Side-chain changes in a minibinder against an acyl carrier protein

The starting design is a helical minibinder of 89 residues, set against the strands and neighboring loops of an acyl carrier protein from Planctomycetaceae.

Target sequence: MHKYRDASQRLTIEFFNIDAVLYQQITQIVVNQFQLQPVGEPVTGAEERFQDFQHLRKVIGLEWDFWSGYSVVAKTKSAEKLVRKIAALIEMHHS

Starting design: PLEGLIERITAAAKSDDWDQKALLDELLDIAERSARGDPPITSSDFREVAHAVGGRLEAEGTVPELRMKILRRTFRQVMRLLLELEAAQ

The predicted pose of the binder on its target:
């Protein structure tokens, strides 16, 4: 997995080797484990998947694209600890 | 053809004066025109641009890893916007 901060200083963690076909399964596992609520509608393209979620005012993105693989993105600064916990779960189940 | 856009974005990513804000501002024009209902590019065509730019930069290997990650994130943000606009049609 790869960690970095974008231009807005928001934590992003990527799993390059996770395929598009696993996006739904991994997302469901994460949503169930952390009791996440969806924010808005999912966005789907030929090689892209996006959906935002929240828990206790912590907003995150669970995303996939052909270039980066599976990504966990903090959408609020308060969500960074949750993002790290989510990434740890993903790494444990798909390493 | 999309070659002109591919060359401009590739050159911006390789610039000695790399500025992620400047690259985002360049791509923001695409987003802003699309939001006004006059998109200069489709999501399918932008995906082709992203593949071509990414492929060239990876093959050359001269762009730092952090810059590559920021570029990929920027492409993903533009792709999301284009896909959202097309779904709303």
């Amino acid at each position: 997995m790869h960690k970095y901060r974008d231009a807005s200083q928001r934590l992003t963690i990527e799993f390059f080797n996770i395929d598009a076909v696993l996006y739904q399964q991994i997302t469901q596992i994460v949503v169930n484990q952390f009791q996440l609520q969806p924010v808005g509608e999912p966005v789907t393209g030929a090689e892209e998947r996006f959906q935002d979620f929240q828990h206790l005012r912590k907003v995150i993105g669970l995303e996939w694209d052909f270039w980066s693989g599976y990504s966990v993105v903090a959408k609020t600064k308060s969500a960074e600890k949750l993002v790290r916990k989510i990434a740890a779960l993903i790494e444990m189940h798909h390493s | 053809p999309l070659e002109g856009l591919i060359e401009r974005i590739t050159a911006a990513a390789k610039s000695d004066d790399w500025d992620q804000k400047a690259l985002l501002d360049e791509l923001l024009d695409i987003a802003e025109r699309s939001a006004r209902g006059d998109p200069p590019i489709t999501s399918s065509d932008f995906r082709e641009v992203a593949h071509a730019v990414g492929g060239r930069l990876e093959a050359e290997g001269t762009v730092p890893e952090l810059r590559m990650k920021i570029l990929r994130r920027t492409f993903r943000q533009v792709m999301r916007l284009l896909l959202e606009l097309e779904a709303a049609q």

Nothing here has been assayed; the structures and all effects on binding are a model's predictions.

Helix 4 of the binder lies across the target's strands. Lys69 and Arg73 sit by target Tyr4, Arg76 and Arg80 face an acidic patch around target Glu63, and Leu83 and Glu84 reach target Val43. Helix 3 runs beside the loops bearing target Glu47 and Trp67, while helix 2 meets target Ala7. Each mutant is made from, and compared with, the best design so far, called the baseline.

The first mutation, Gly54→Leu, is in helix 3, where the glycine only grazes target Trp67. It is predicted to be favorable for binding. The leucine rests against Trp67, and binder His51 now does so too. The likely reason is that a nonpolar side chain covers part of the indole ring that glycine cannot reach. This mutant becomes the baseline.

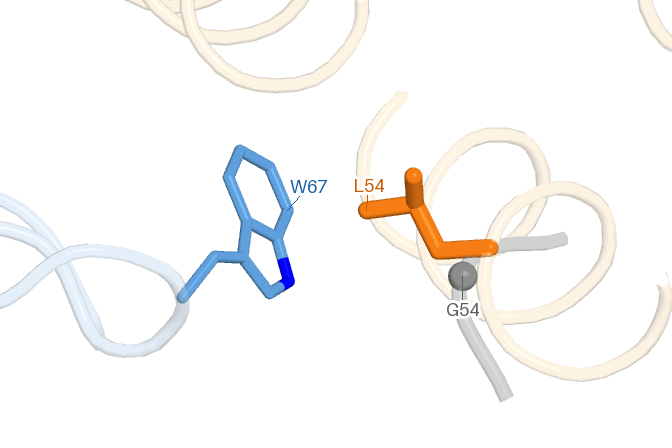
Gly54→Leu beside target Trp67, with the old residue in gray, the new side chain in orange and the target in blue. Throughout, dashed lines are the polar contacts of just the one model drawn; the text counts only contacts that most of the models share.

Lys69→Gly removes a helix 4 side chain that lies against target His2 and Tyr4. Relative to the baseline, predicted binding improves. The glycine itself hardly meets Tyr4, but its neighbors rearrange: binder Arg72 reaches target Phe16, and binder Arg73 reaches target Thr12 while giving up its salt bridge to target Glu63. Binder Ile70 loses contact with target Ala7. Removing bulk may let the helix settle more comfortably on the strands. Gly69 joins Leu54 in the baseline.

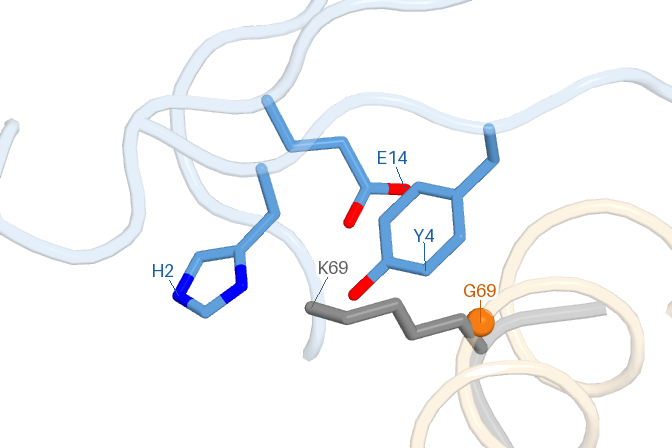
Lys69→Gly with target His2, Tyr4 and Glu14.

Lys21→Arg exchanges one positive side chain for another in helix 2, where the lysine just brushes target Ala7. The mutant is expected to bind about as effectively as the baseline. Arginine makes the same marginal contact, so its guanidinium group apparently finds nothing new to engage. Lys21 stays.

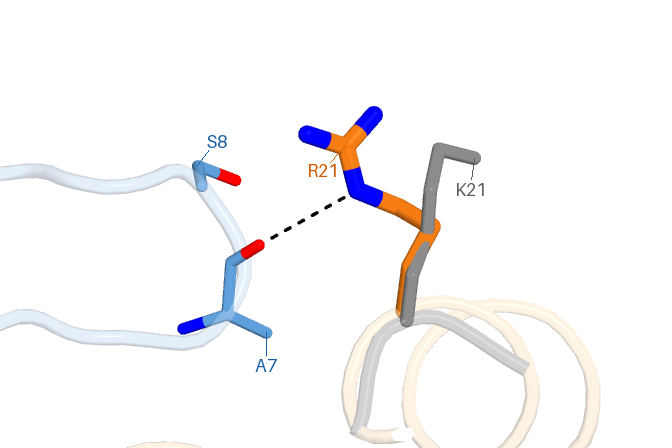
Lys21→Arg near target Ala7 and Ser8.

Leu83→His alters a residue late in helix 4 that nestles against target Val43, Gly45 and Glu48. Against the baseline, the mutant loses heavily on predicted affinity. It cannot be placed reliably on the target, so its contacts are unknown. A flat, polar imidazole is plausibly a poor substitute for leucine on the shallow surface around a valine and a glycine. Leu83 is kept.

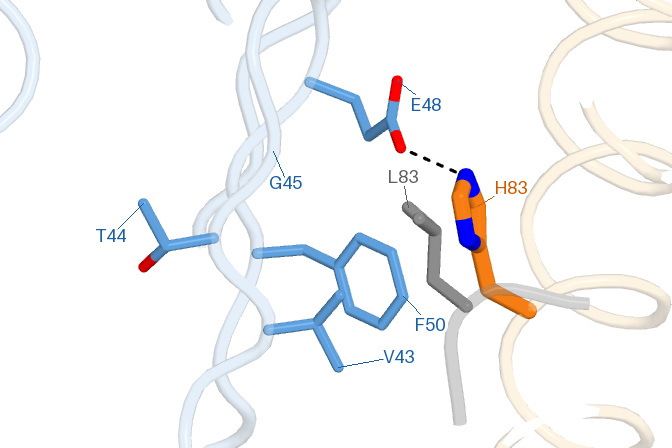
Leu83→His among target Val43, Gly45, Glu48 and Phe50.

Arg72→Ala shortens a helix 4 residue that forms a salt bridge with target Glu14, hydrogen-bonds to target Tyr4 and lies against target Phe16 and Trp67. The mutation is computed to be highly unfavorable for binding. Alanine retains only the Trp67 contact. Arginine probably suits this site because it offers both a charge for the carboxylate and a long surface for the aromatic rings. The baseline keeps Arg72.

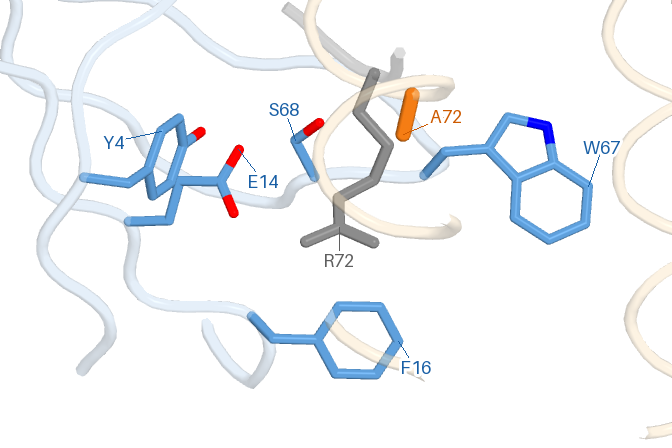
Arg72→Ala with target Tyr4, Glu14, Phe16 and Trp67.

Arg73→Leu changes the next residue along, which touches target Tyr4, Asp6 and Thr12 and donates a hydrogen bond to the backbone of target Arg5. Modelled binding deteriorates sharply. No dependable arrangement of the complex emerges. One possible reason is that leucine brings branched, nonpolar bulk up to polar groups with which it cannot hydrogen-bond. The mutation is set aside.

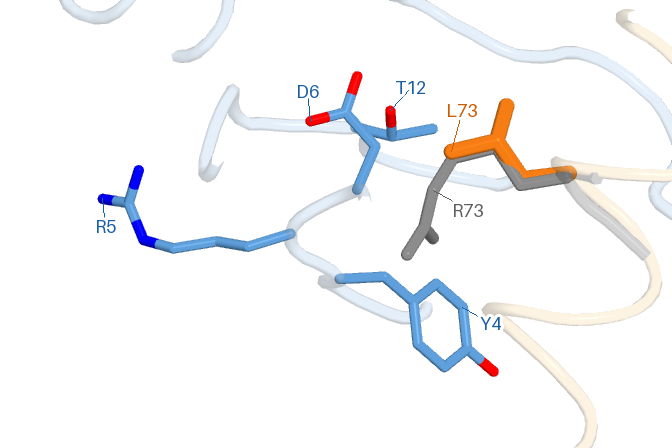
Arg73→Leu, overlaid on the baseline's pose, with target Tyr4, Arg5, Asp6 and Thr12.

Glu48→Ser concerns the binder's own Glu48, a helix 3 residue with no lasting contact with the target. This mutant is predicted to be about as good a binder as the baseline. Serine makes no consistent contact either, which is probably why the loss of charge matters so little. The baseline is unchanged.

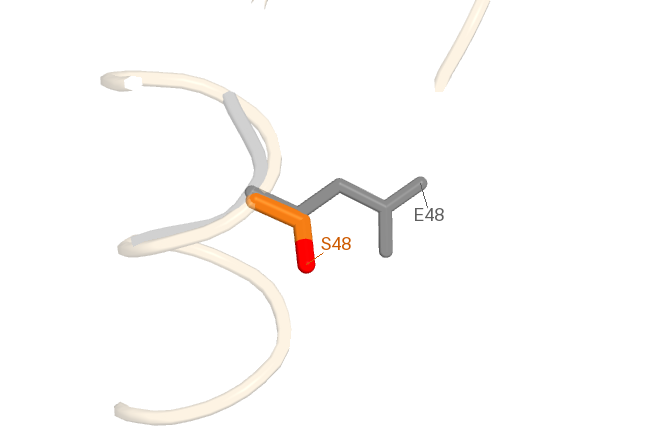
Glu48→Ser on the binder, with no target residue near enough to be drawn.

Arg76→Thr lies in the middle of helix 4. The arginine forms salt bridges with target Glu14, Glu63 and Asp65, hydrogen-bonds to target Ser68 and Ser71, and leans on target Phe50. The mutant loses to the baseline on computed affinity. Threonine still touches Phe50 and hydrogen-bonds to Asp65. Elsewhere, binder Arg73 pairs with target Glu63, and binder Ala50 and Phe75 meet target Trp67. These gains apparently cannot replace a positive charge within the acidic patch, and Arg76 stays.

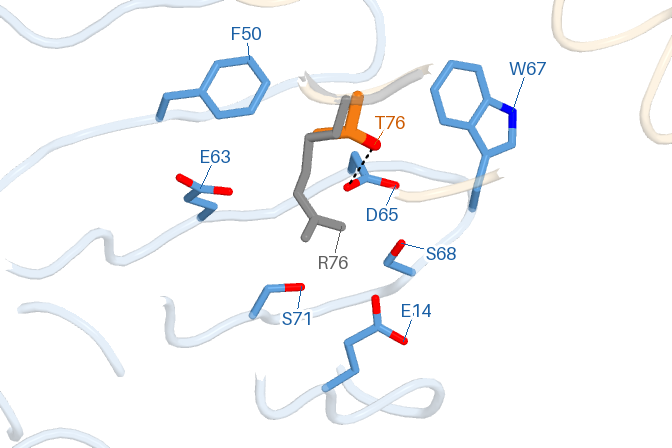
Arg76→Thr with target Glu14, Phe50, Glu63 and Asp65.

Arg76→Trp puts a large aromatic ring in place of the same salt-bridging arginine. The prediction is strongly unfavorable for binding. Tryptophan contacts target Glu48, Phe50 and Asp65 and hydrogen-bonds to target Glu63. The binder gains contacts with target Glu47 and Trp67, but its Arg72 leaves target Phe16 and its Arg73 leaves target Asp6 and Thr12. The ring seems to compound the loss of charge by disturbing its neighbors, and it is not adopted.

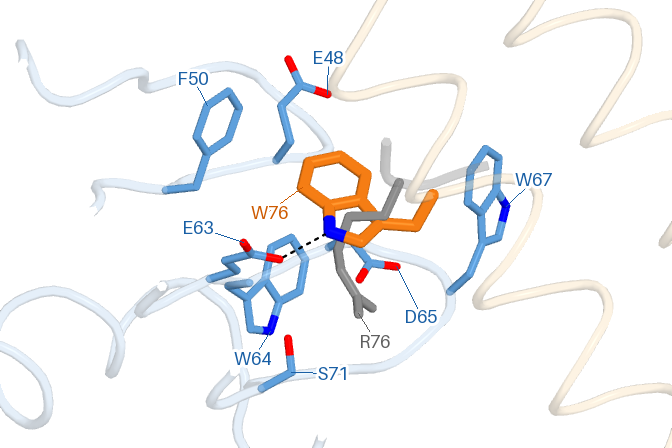
Arg76→Trp with target Glu48, Phe50, Glu63 and Asp65.

Arg76→Ala trims the side chain that reaches the acidic patch to a methyl group. Relative to the baseline, predicted binding deteriorates. Alanine only skims target Asp65, Trp67 and Ser68, and the binder shifts. Its Arg72 and Arg73 lose the same contacts as in the tryptophan mutant, although new ones form, including a salt bridge from binder Arg47 to target Glu47. The comparison suggests that a small uncharged residue costs less here than a bulky one. Arg76 again remains.

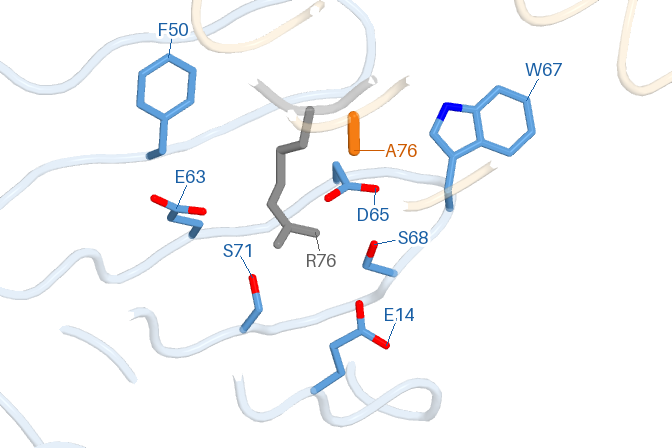
Arg76→Ala with target Glu14, Glu63, Asp65, Trp67 and Ser68.

Glu84→Val replaces a glutamate that rests on target Val43 near the end of helix 4. The mutant is expected to be a much weaker binder. Its position on the target is uncertain, and the old contact does little to explain so large an effect. Valine branches close to the backbone and favors helices less than glutamate does, which may contribute. Glu84 is retained.

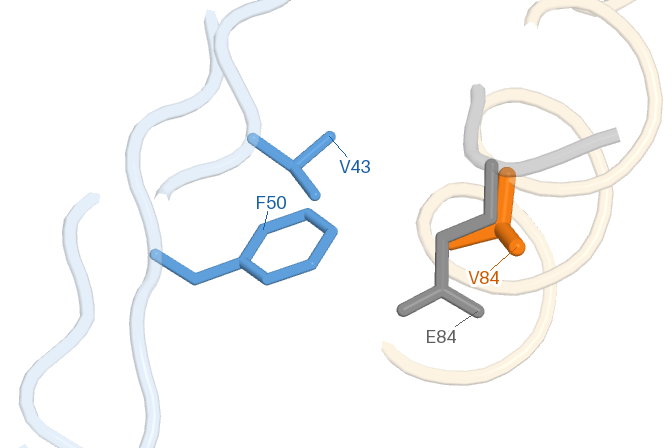
Glu84→Val near target Val43 and Phe50.

Arg73→Ser puts a short polar residue where arginine stretches over target Tyr4, Asp6 and Thr12 and bonds to the backbone of target Arg5. Against the baseline, this mutant wins on predicted affinity by a wide margin. Serine stays in contact with Tyr4 and Asp6 and forms a hydrogen bond to the latter. Binder Ile70 also meets that aspartate, the backbone of binder Gly69 hydrogen-bonds to target Tyr4, and binder His51 hydrogen-bonds to target Trp67. A small hydroxyl side chain probably allows a closer fit while still satisfying a polar partner, as leucine cannot. Ser73 enters the baseline.

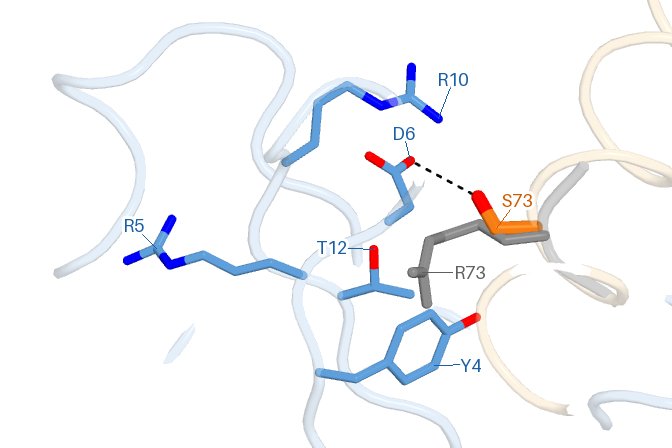
Arg73→Ser with target Tyr4, Arg5, Asp6 and Thr12.

Ser73→Tyr keeps a hydroxyl group but mounts it on an aromatic ring, at the position that now touches target Tyr4 and bonds to target Asp6. The mutation is modelled as very unfavorable for binding. The mutant has no well-defined placement. Tyrosine is probably too large for the space serine occupies and, unlike arginine, too rigid to bend away. Ser73 stays.

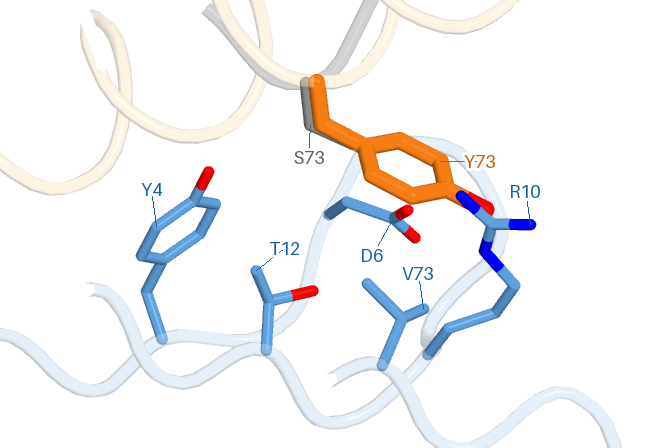
Ser73→Tyr, overlaid on the baseline's pose, with target Tyr4, Asp6, Arg10 and Thr12.

Glu58→Ala removes a helix 3 carboxylate that, in the current baseline, makes only glancing contact with target Trp67. Predicted binding persists essentially unchanged. Alanine has no stable contact with the target, suggesting that the glutamate contributes little at this edge. The mutation is not carried forward.

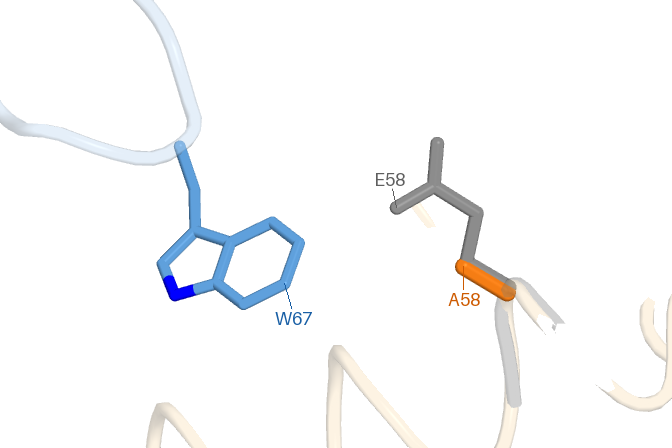
Glu58→Ala near target Trp67.

Arg76→Glu reverses the charge of the residue that pairs with target Glu14, Glu63 and Asp65 and now hydrogen-bonds to target Tyr4 and Ser68. The mutant is computed to be a far weaker binder than the baseline. It sits on the target in a different way, with the glutamate against target Phe66 and Trp67. Repulsion from the acidic patch is the likely cause, and the arginine is kept.

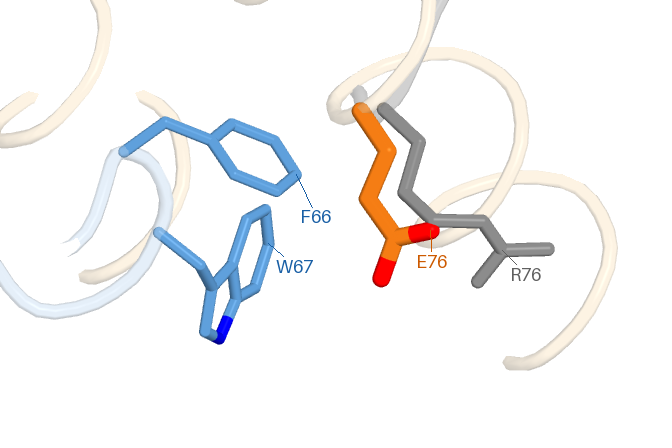
Arg76→Glu, with the baseline binder overlaid on the mutant's pose, beside target Phe66 and Trp67.

Gln77→Phe replaces a helix 4 amide that hydrogen-bonds to target Asp6 and lies along target Arg10. The mutant loses greatly on modelled affinity. No trustworthy pose is available to inspect, but a phenyl ring cannot supply that hydrogen bond and may crowd the charged residues around it. Gln77 remains.

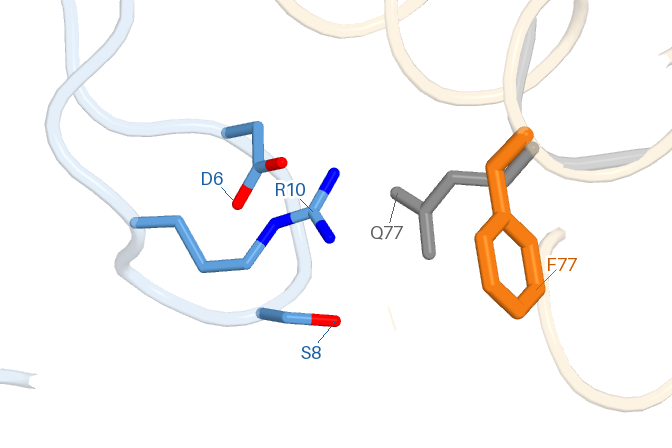
Gln77→Phe, overlaid on the baseline's pose, with target Asp6, Ser8 and Arg10.

Gln20→Glu adds a negative charge in helix 2, where the glutamine sits against target Ala7. It is predicted to be roughly neutral for binding. Glutamate has nearly the same shape and keeps the contact, which presumably depends little on charge. The baseline keeps Gln20.

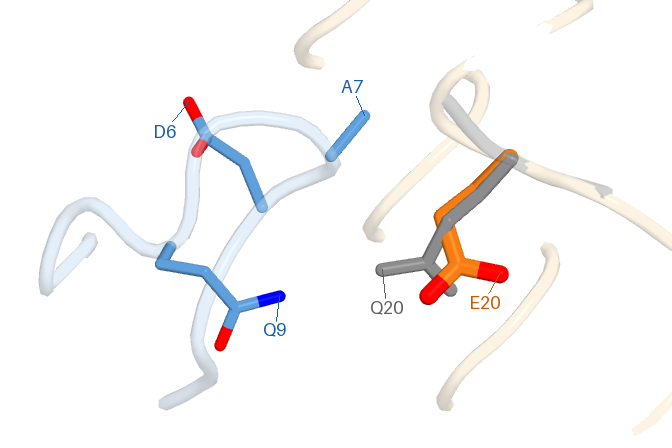
Gln20→Glu with target Asp6, Ala7 and Gln9.

Gly69→Phe adds a large side chain where the binder's backbone hydrogen-bonds to target Tyr4. Relative to the baseline, computed binding deteriorates severely. The mutant cannot be positioned with confidence. Since glycine also outranks lysine here, the simplest inference is that bulk obstructs the approach of helix 4. Gly69 is retained.

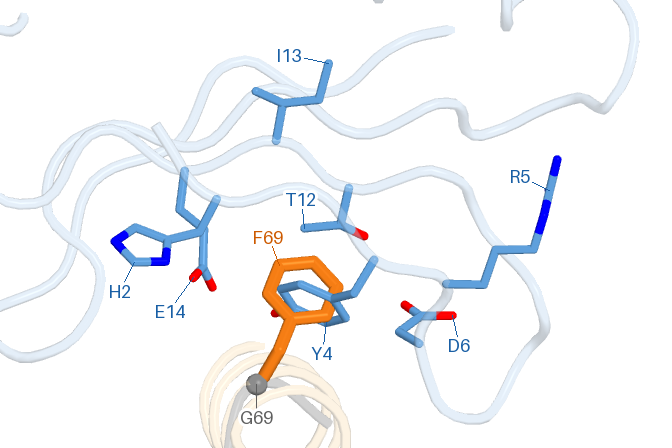
Gly69→Phe, overlaid on the baseline's pose, with target His2, Tyr4, Thr12 and Glu14.

The best design of the series carries Gly54→Leu, Lys69→Gly and Arg73→Ser. It is predicted to bind far better than the starting design, and its interface is modelled with confidence.

Final design: PLEGLIERITAAAKSDDWDQKALLDELLDIAERSARGDPPITSSDFREVAHAVLGRLEAEGTVPELRMGILRSTFRQVMRLLLELEAAQ

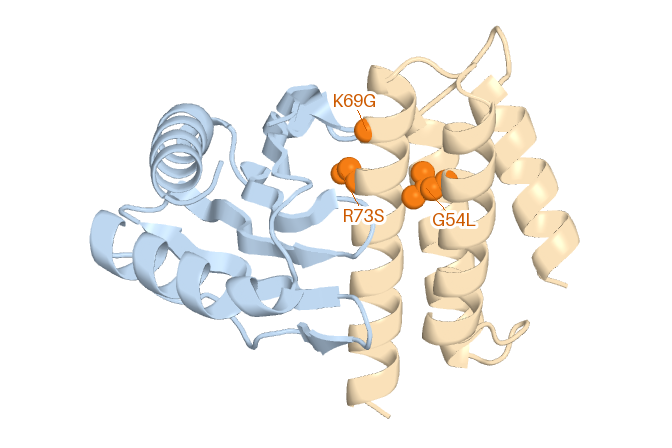
The whole final complex, with the target in pale blue, the binder in pale orange and the side chains that differ from the start as orange spheres.

Against this target, the predictions favor a binder whose helix 4 brings positive charge to the acidic strands. Arg76 pairs with target Glu14, Glu63 and Asp65 and outranks every replacement tried, while Arg72 links target Glu14 with the rings of target Phe16 and Trp67. Binder Arg80 pairs with target Asp52 and Glu63, though no mutant tests it. Opposite target Tyr4 and Asp6, the preference is for a close, polar fit, with glycine at binder position 69, serine at 73 and glutamine at 77. Leucine is favored on either flank, at 54 against target Trp67 and at 83 against target Val43 and Gly45.

The predictions disfavor removing or reversing the charge at binder position 76, truncating Arg72, and placing aromatic rings at 69, 73, 76 or 77. They also disfavor leucine at 73, histidine at 83 and valine at 84. The changes tried at the outlying binder positions 20, 21, 48 and 58 make little predicted difference, so attention is better spent on the size and charge of the side chains that face the strands, and on covering target Trp67.